Q: The target is the HK97 gp10 family phage protein from Gemella: MSNIISIGISDFGLQEYLETYPLKVHIIADKAAYKAAKEGRALLLVTSPVKSGRYARGWSVRNNTTVASGIEYVVHNKNSPYSVHLLEDGHEMFIRGVYTGKRVAGIPHFEKAKEKAGDLFEQYFDDGLRSLD

The starting nanobody, numbered sequentially along its chain, is: QVQLVESGGGLVQAGGSLRLSCAASGFTHPIEAAWWYRQAPGKEREWVAAITMNIGVTWYADSVKGRFTISRDNAKNTVYLQMNSLKPEDTAVYYCNVYVDVSPDRIEEYWGQGTQVTVSA

Co-folded model of the target and the binder:
Amino acid sequence: MSNIISIGISDFGLQEYLETYPLKVHIIADKAAYKAAKEGRALLLVTSPVKSGRYARGWSVRNNTTVASGIEYVVHNKNSPYSVHLLEDGHEMFIRGVYTGKRVAGIPHFEKAKEKAGDLFEQYFDDGLRSLD
Amino acid sequence: QVQLVESGGGLVQAGGSLRLSCAASGFTHPIEAAWWYRQAPGKEREWVAAITMNIGVTWYADSVKGRFTISRDNAKNTVYLQMNSLKPEDTAVYYCNVYVDVSPDRIEEYWGQGTQVTVSA
């Protein structure tokens, strides 16, 4: 189960695209991915209605770009991986390897933020490409 | 020098409306997300509504859906809570809470002092 949102070339089938296209397109894709990841972070902030601000302050954007992955930005929570897993799964609660037996109503915050971030990446990338004429 | 100031609270009859404001000043980095919380006497603080500042996506607690509306004015660096069809159960101190985008790996949290809302039967 993923406890992160990843905005990257491999996630959208764009790695071969970047290998074919010039540097300007690579820069546009990088900017679009970063911008989308920041919006994903904002969405996770507003859809994480927990009592503690420590969890909310844990949302971070990390540049995970490598030669192997291509452009990749990752949204993850530094402070409470269990809380992310708890919110995303919705059917089972696992806290540090201990099954609690408590079922929490599914809150698809992570999946909705992931989907929206992907849509925003495509929108920002298309907008950037249009600026090339 | 950073300051969040809530205003607009007061006494209102059930069925009435109030508009809360949270004015932010002194911030050198953009506010990324904002929340309204409330705390009634003898109860734990509970979240009410939230908004993303750039694209304006909103989220509400079930107890206030359809009655409360969160909004923002980025030019004024201000967050609002329009409260309609108020009930005695809405009586609480309402707090503004913001998250500031300092860097890709750091978000800072700030709280206002609160404004009292009292709804009489």
């Amino acid at each position: 189960m993923s406890n992160i949102i990843s905005i990257g070339i491999s996630d959208f089938g764009l790695q071969e695209y970047l290998e074919t296209y010039p540097l300007k397109v690579h820069i546009i894709a990088d900017k679009a991915a970063y911008k989308a990841a920041k919006e994903g972070r904002a969405l996770l902030l507003v859809t994480s209605p927990v009592k503690s601000g420590r969890y909310a302050r844990g949302w971070s954007v990390r540049n995970n770009t490598t030669v192997a992955s291509g452009i990749e930005y990752v949204v993850h929570n530094k402070n409470s991986p269990y809380s992310v897993h708890l919110l995303e799964d919705g059917h089972e609660m696992f806290i540090r390897g201990v099954y609690t037996g408590k079922r929490v109503a599914g809150i698809p915050h992570f999946e909705k933020a992931k989907e929206k971030a992907g849509d925003l990446f495509e929108q920002y990338f298309d907008d950037g490409l249009r600026s090339l004429d | 020098q950073v300051q969040l100031v809530e205003s607009g609270g007061g006494l209102v009859q059930a069925g009435g409306s109030l508009r809360l404001s949270c004015a932010a000043s002194g911030f050198t980095h953009p506010i990324e997300a904002a929340w309204w919380y409330r705390q009634a006497p003898g109860k734990e603080r509970e979240w009410v509504a939230a908004i993303t500042m750039n694209i304006g996506v909103t989220w509400y607690a079930d107890s206030v859906k359809g009655r409360f509306t969160i909004s923002r004015d980025n030019a004024k660096n201000t967050v609002y809570l329009q409260m309609n069809s108020l009930k005695p159960e809405d009586t609480a101190v309402y707090y503004c809470n913001v998250y500031v985008d300092v860097s890709p790996d750091r978000i800072e949290e700030y709280w206002g002092q609160g404004t009292q809302v009292t709804v009489s039967a």

A: All structures and binding outcomes here are computed predictions, not measurements.

Q: Is binding impaired by P104F with I107D, both in CDR3?

A: Yes, predicted binding is impaired, and no reliable pose emerges. Pro104 rests against the target's Tyr34 and Val61, and Ile107 against its Arg41 and Leu45. A bulky ring might distort the loop, or aspartate might suit Leu45 poorly.

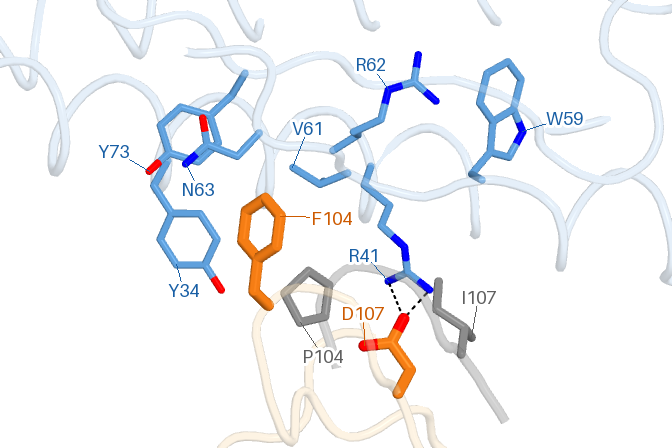
P104F and I107D near the target's Tyr34, Arg41 and Val61, with old side chains gray, new ones orange and target residues blue. Here and below, any dashes link polar atoms that lie close in one sampled model; the text follows the consensus of the predictions, so the two can differ.

Q: Tell me if D105F with I107Q compromises binding.

A: It does in the model, which cannot place this variant confidently. Asp105 bonds to the target's Lys78 through its backbone, which phenylalanine could also do. Losing nonpolar Ile107 is therefore a suspect again, though unproven.

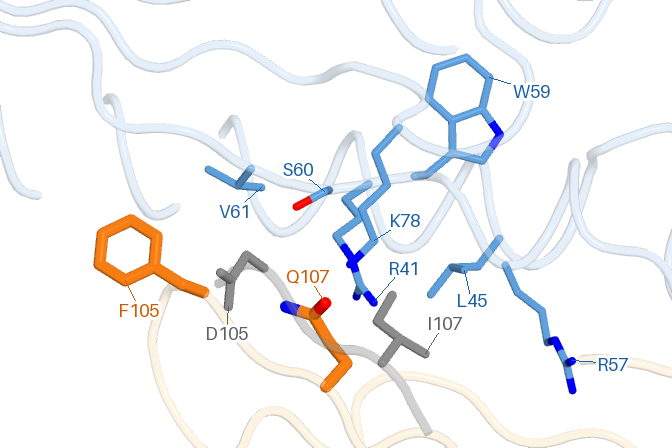
D105F and I107Q near the target's Arg41, Leu45 and Lys78.

Q: After V57E in CDR2, does the nanobody bind more or less avidly?

A: More avidly, the prediction says. Valine leans on the target's Leu43, whereas glutamate forms a salt bridge with Lys116, probably the source of the gain. The binder's Ile55 also meets the target's Glu39. This becomes the working design.

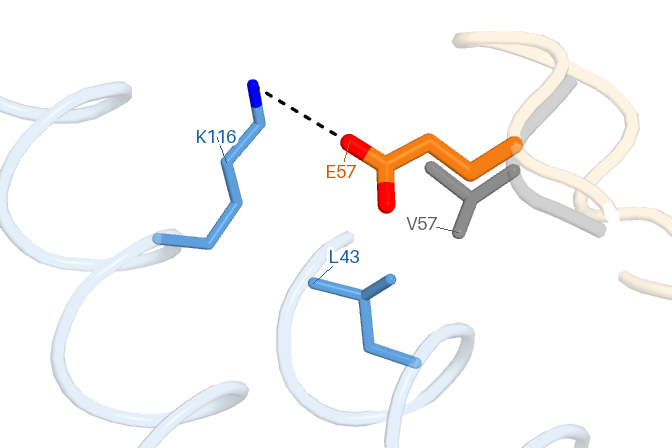
V57E with the target's Leu43 and Lys116.

Q: Does E57Y outperform the working design?

A: No, it is predicted to underperform. Tyrosine lies against the target's Leu43 and Lys116, but that packing apparently cannot replace the charge pair. Glu57 stays.

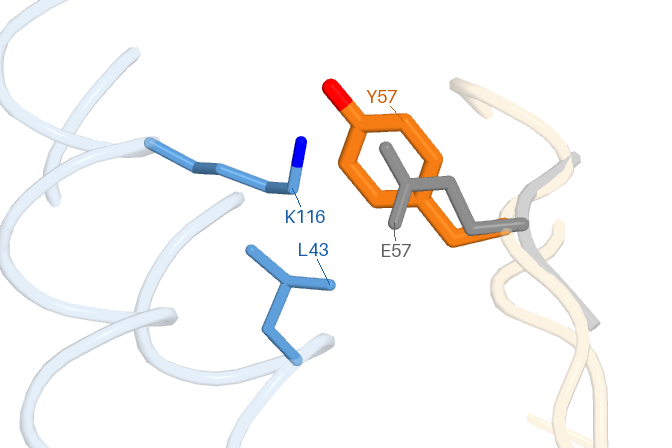
E57Y with the target's Leu43 and Lys116.

Q: Do E57W, W59I and Y99H together weaken or strengthen binding?

A: They weaken predicted binding and leave the pose uncertain. The salt bridge goes, along with the binder's Trp59 ring over the target's Leu43, Val46 and Thr47, and its Tyr99 ring over Leu45 and Ala56. Any of these losses could matter.

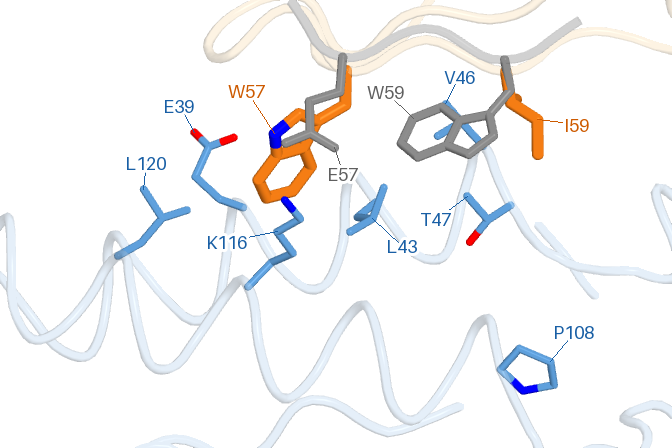
E57W and W59I near the target's Leu43, Val46, Thr47 and Lys116.

Q: Is binding impaired by W59F in CDR2 with E109Q in CDR3?

A: Not at all; predicted binding is enhanced. Phe59 covers the same helical patch with a smaller ring. Gln109 trades a salt bridge with the target's Arg57 for hydrogen bonding and packing. The binder's Trp35 also gains a hydrogen bond to the Leu45 backbone, and its Glu44 pairs with the target's Lys51. Neither change can be credited alone, and both join the working design.

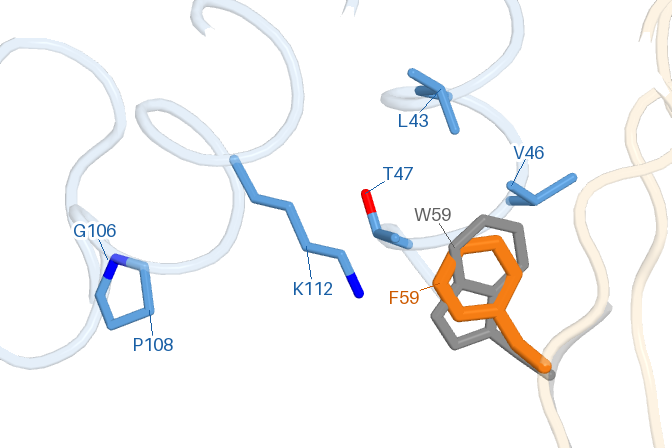
W59F with the target's Leu43, Val46 and Thr47.

Q: Tell me if T52S with F59W, both in CDR2, compromises binding.

A: Yes, severely in the prediction, with no trustworthy pose. Serine lacks the methyl group of Thr52, which nestles among the target's Ala42, Leu43 and Val46. Earlier designs accommodate tryptophan at 59, so the lost methyl may matter, but it isn't tested alone.

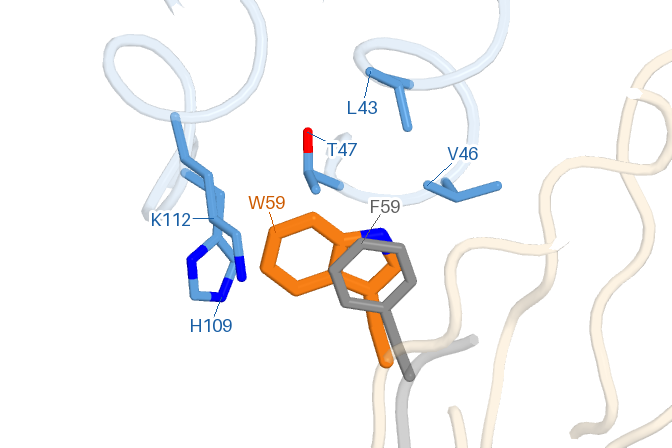
F59W near the target's Leu43, Val46 and Thr47.

Q: After W35M in CDR1, is binding more or less avid?

A: Apparently neither; predicted binding looks unchanged. Tryptophan bonds to the target's Leu45 backbone and contacts Val46, Ser48 and Pro49, while methionine only grazes Leu45. The contacts don't explain why this costs so little. The working design keeps Trp35.

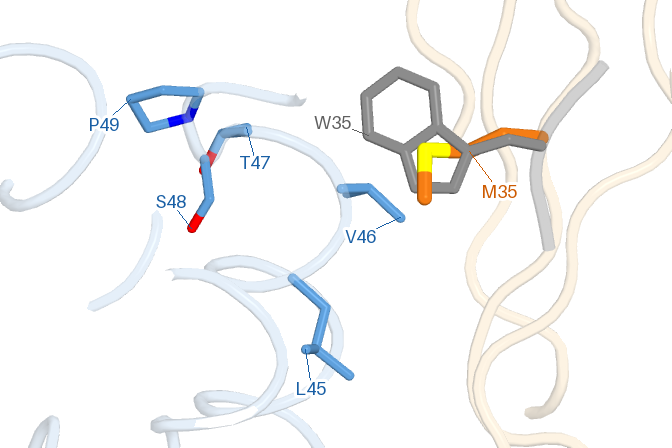
W35M near the target's Leu45, Val46, Ser48 and Pro49.

Q: Does the variant with E32L, E57V and F59W outperform the working design?

A: No, it underperforms badly in the model. In CDR1, Leu32 still touches the target's Ala42 and Leu45 but loses the salt bridge to Arg41 and the hydrogen bond to Ala42's backbone. Val57 gives up the Lys116 bridge, and the binder's Trp59 reaches only Thr47. Glu44's bridge to the target's Lys51 also goes, so lost charge pairing is a plausible cause.

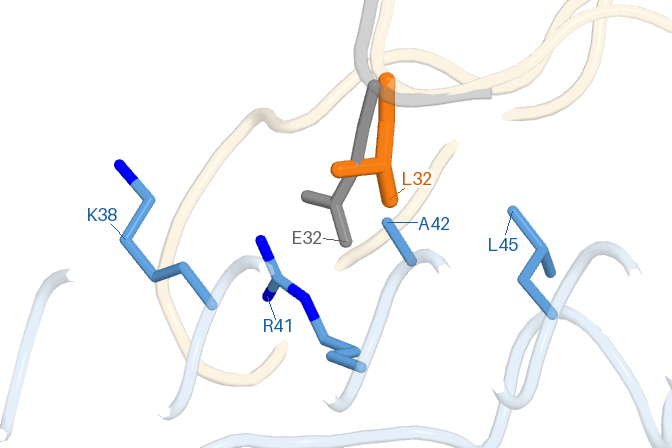
E32L with the target's Arg41, Ala42 and Leu45.

Q: Does D105W weaken or strengthen binding?

A: It weakens predicted binding. The backbone bond to the target's Lys78 survives, but neighbouring Pro104 loses its bond to the target's Ser60. The large ring may disturb how CDR3 lies along that strand.

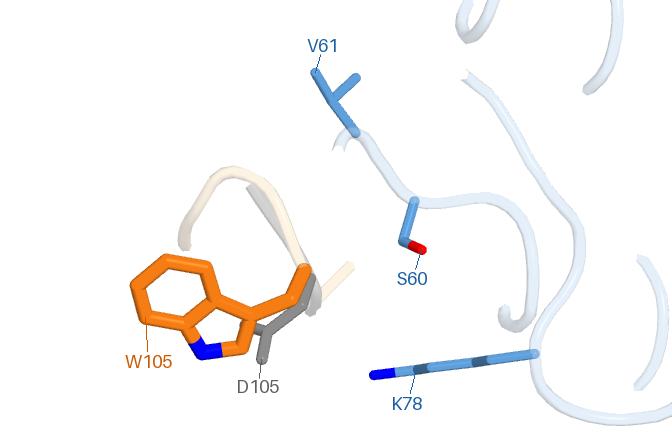
D105W near the target's Ser60, Val61 and Lys78.

Q: Is binding impaired by W35M, T52I and Y99W, one in each CDR?

A: No, the model has it enhanced. Met35 now contacts the target's Val46 and Lys51. Ile52 sits among Ala42, Leu43 and Val46 as threonine did, but is more hydrophobic, and Trp99 spreads a larger ring over Leu45, Ala56 and Arg57. The binder's Glu32 and Ala33 lose some contact. Since W35M alone is neutral, better nonpolar packing at 52 or 99 may be responsible. All three carry forward.

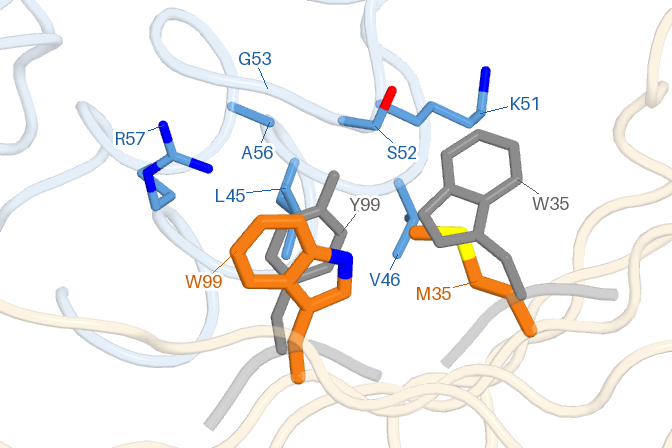
Y99W and W35M near the target's Leu45, Val46, Lys51, Ala56 and Arg57.

Q: Tell me if E57R with W99Y compromises binding.

A: Yes, predicted binding falls sharply. Glu57 only brushes the target's Lys116 by now, but arginine puts a like charge beside it. Tyr99 keeps Leu45 and turns toward Lys51, leaving the target's Ala56 and Arg57. Repulsion and lost packing could both contribute.

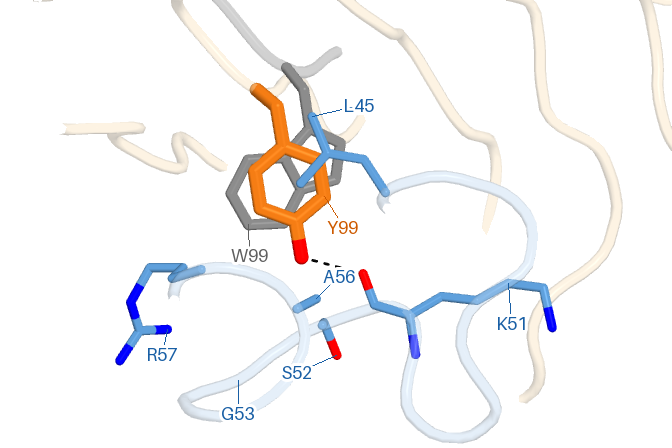
W99Y near the target's Leu45, Lys51, Ala56 and Arg57.

Q: After I52L with D101S, is binding more or less avid?

A: Less avid, by the prediction. Leucine touches the same residues as isoleucine. In CDR3, Asp101's salt bridges to the target's Lys38 and Arg41 give way to serine's hydrogen bond with Arg41, and the binder's Ser103 loses its own bond there. The missing charge seems the likelier cause.

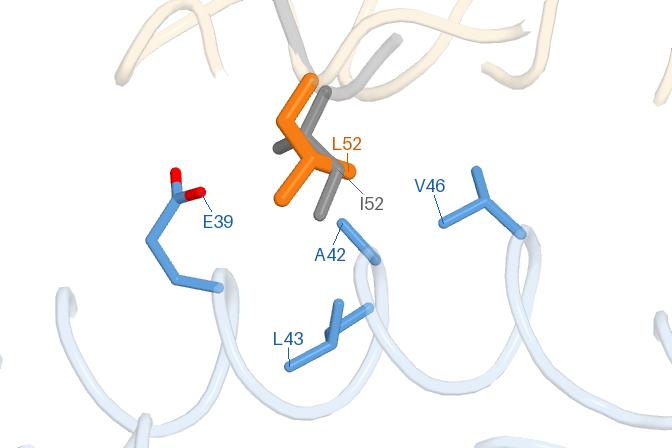
I52L with the target's Ala42, Leu43 and Val46.

Q: Does A33S with D101L outperform the working design?

A: No, it is predicted to do far worse, without a dependable pose. Ala33 in CDR1 hardly reaches the target, whereas leucine at 101 cannot pair with the target's Lys38 and Arg41. That again suggests Asp101 matters, though neither variant isolates it.

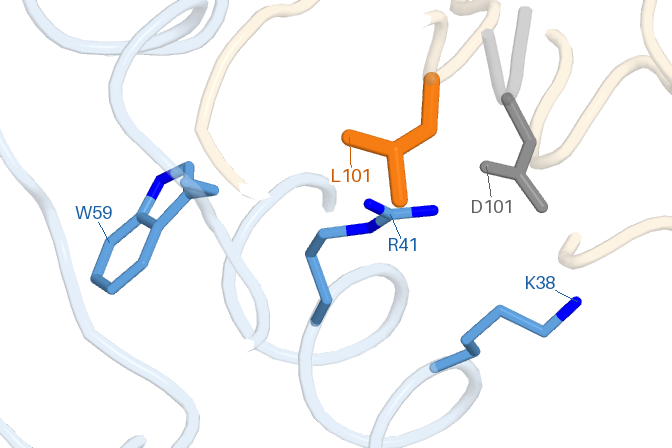
D101L, laid onto the earlier design's pose, near the target's Lys38 and Arg41.

Q: Do P104V, D105Q and Q109M weaken or strengthen binding?

A: They greatly weaken modelled binding. Val104 keeps most of proline's contacts but loses the bond to the target's Ser60. Gln105 retains the Lys78 bond, and position 109 has little contact before or after. The binder's Ile107 leaves the target's Arg57. These modest differences don't explain so large a drop, though proline's rigidity may help shape the loop.

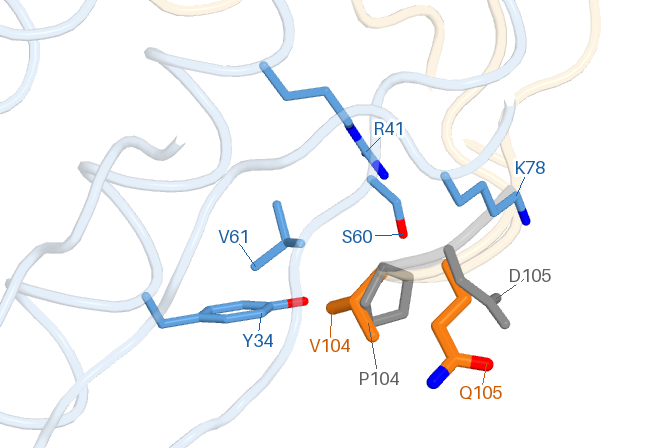
P104V and D105Q near the target's Tyr34, Ser60, Val61 and Lys78.

Q: Is binding impaired by W99E?

A: Yes, heavily in the prediction. Glutamate makes salt bridges with the target's Arg41 and Arg57 and still touches Leu45, but it loses Ala56. The pose shifts, and the binder's Ile55 leaves the target's Glu39 and Leu120. Charge pairs seem a poor substitute for a broad ring here.

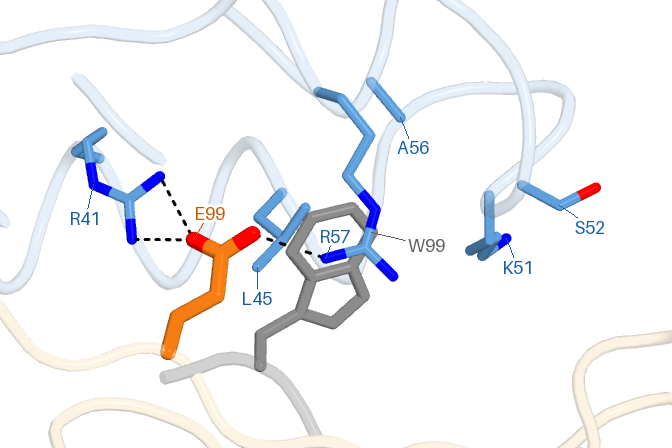
W99E with the target's Arg41, Leu45, Ala56 and Arg57.

Q: Tell me if D105E compromises binding.

A: No, predicted binding is intact. Glutamate keeps the charge and the backbone bond to the target's Lys78, although the binder's Ile107 loses touch with the target's Arg57. With no clear gain, Asp105 stays.

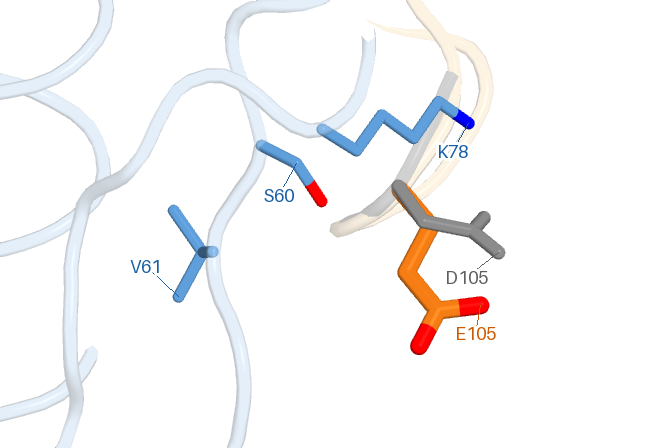
D105E near the target's Ser60, Val61 and Lys78.

Q: Which design comes out best?

A: The one carrying W35M, T52I, V57E, W59F, Y99W and E109Q, with a confidently modelled interface and far better predicted binding than the start: QVQLVESGGGLVQAGGSLRLSCAASGFTHPIEAAMWYRQAPGKEREWVAAIIMNIGETFYADSVKGRFTISRDNAKNTVYLQMNSLKPEDTAVYYCNVWVDVSPDRIEQYWGQGTQVTVSA

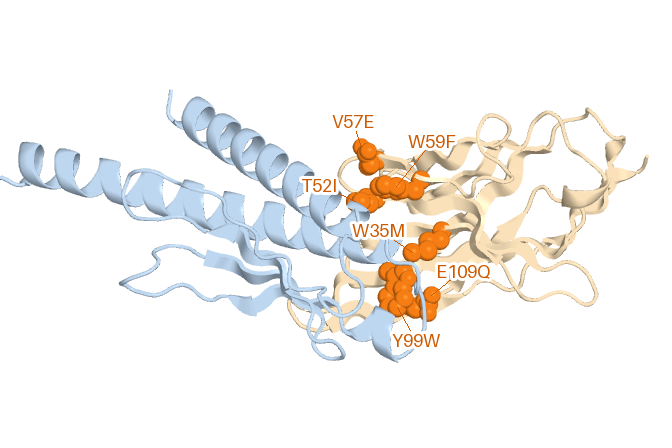
The final complex, target pale blue and binder pale orange, with side chains that differ from the start as orange spheres.

Q: What does this target want from a binder?

A: The predictions favor nonpolar packing along its helix from Ala42 to Thr47: Ile52 and Phe59 on the Leu43 and Val46 side, and Trp99 and Ile107 over Leu45 and the target's Arg57. They favor acids at binder positions 32 and 101, facing the target's Arg41 and Lys38. Glutamate also suits position 57, near Lys116, although that contact fades in the final design. Pro104 holds CDR3 against the target's strand at Ser60 and Val61, while 105 accepts either acid and 35 tolerates methionine or tryptophan.

The clearest things to avoid are glutamate at 99, tyrosine at 57 and tryptophan at 105. Combined changes also caution against a positive charge at 57, serine at 52, polar residues at 107, replacing Pro104, and removing the acids at 32 or 101.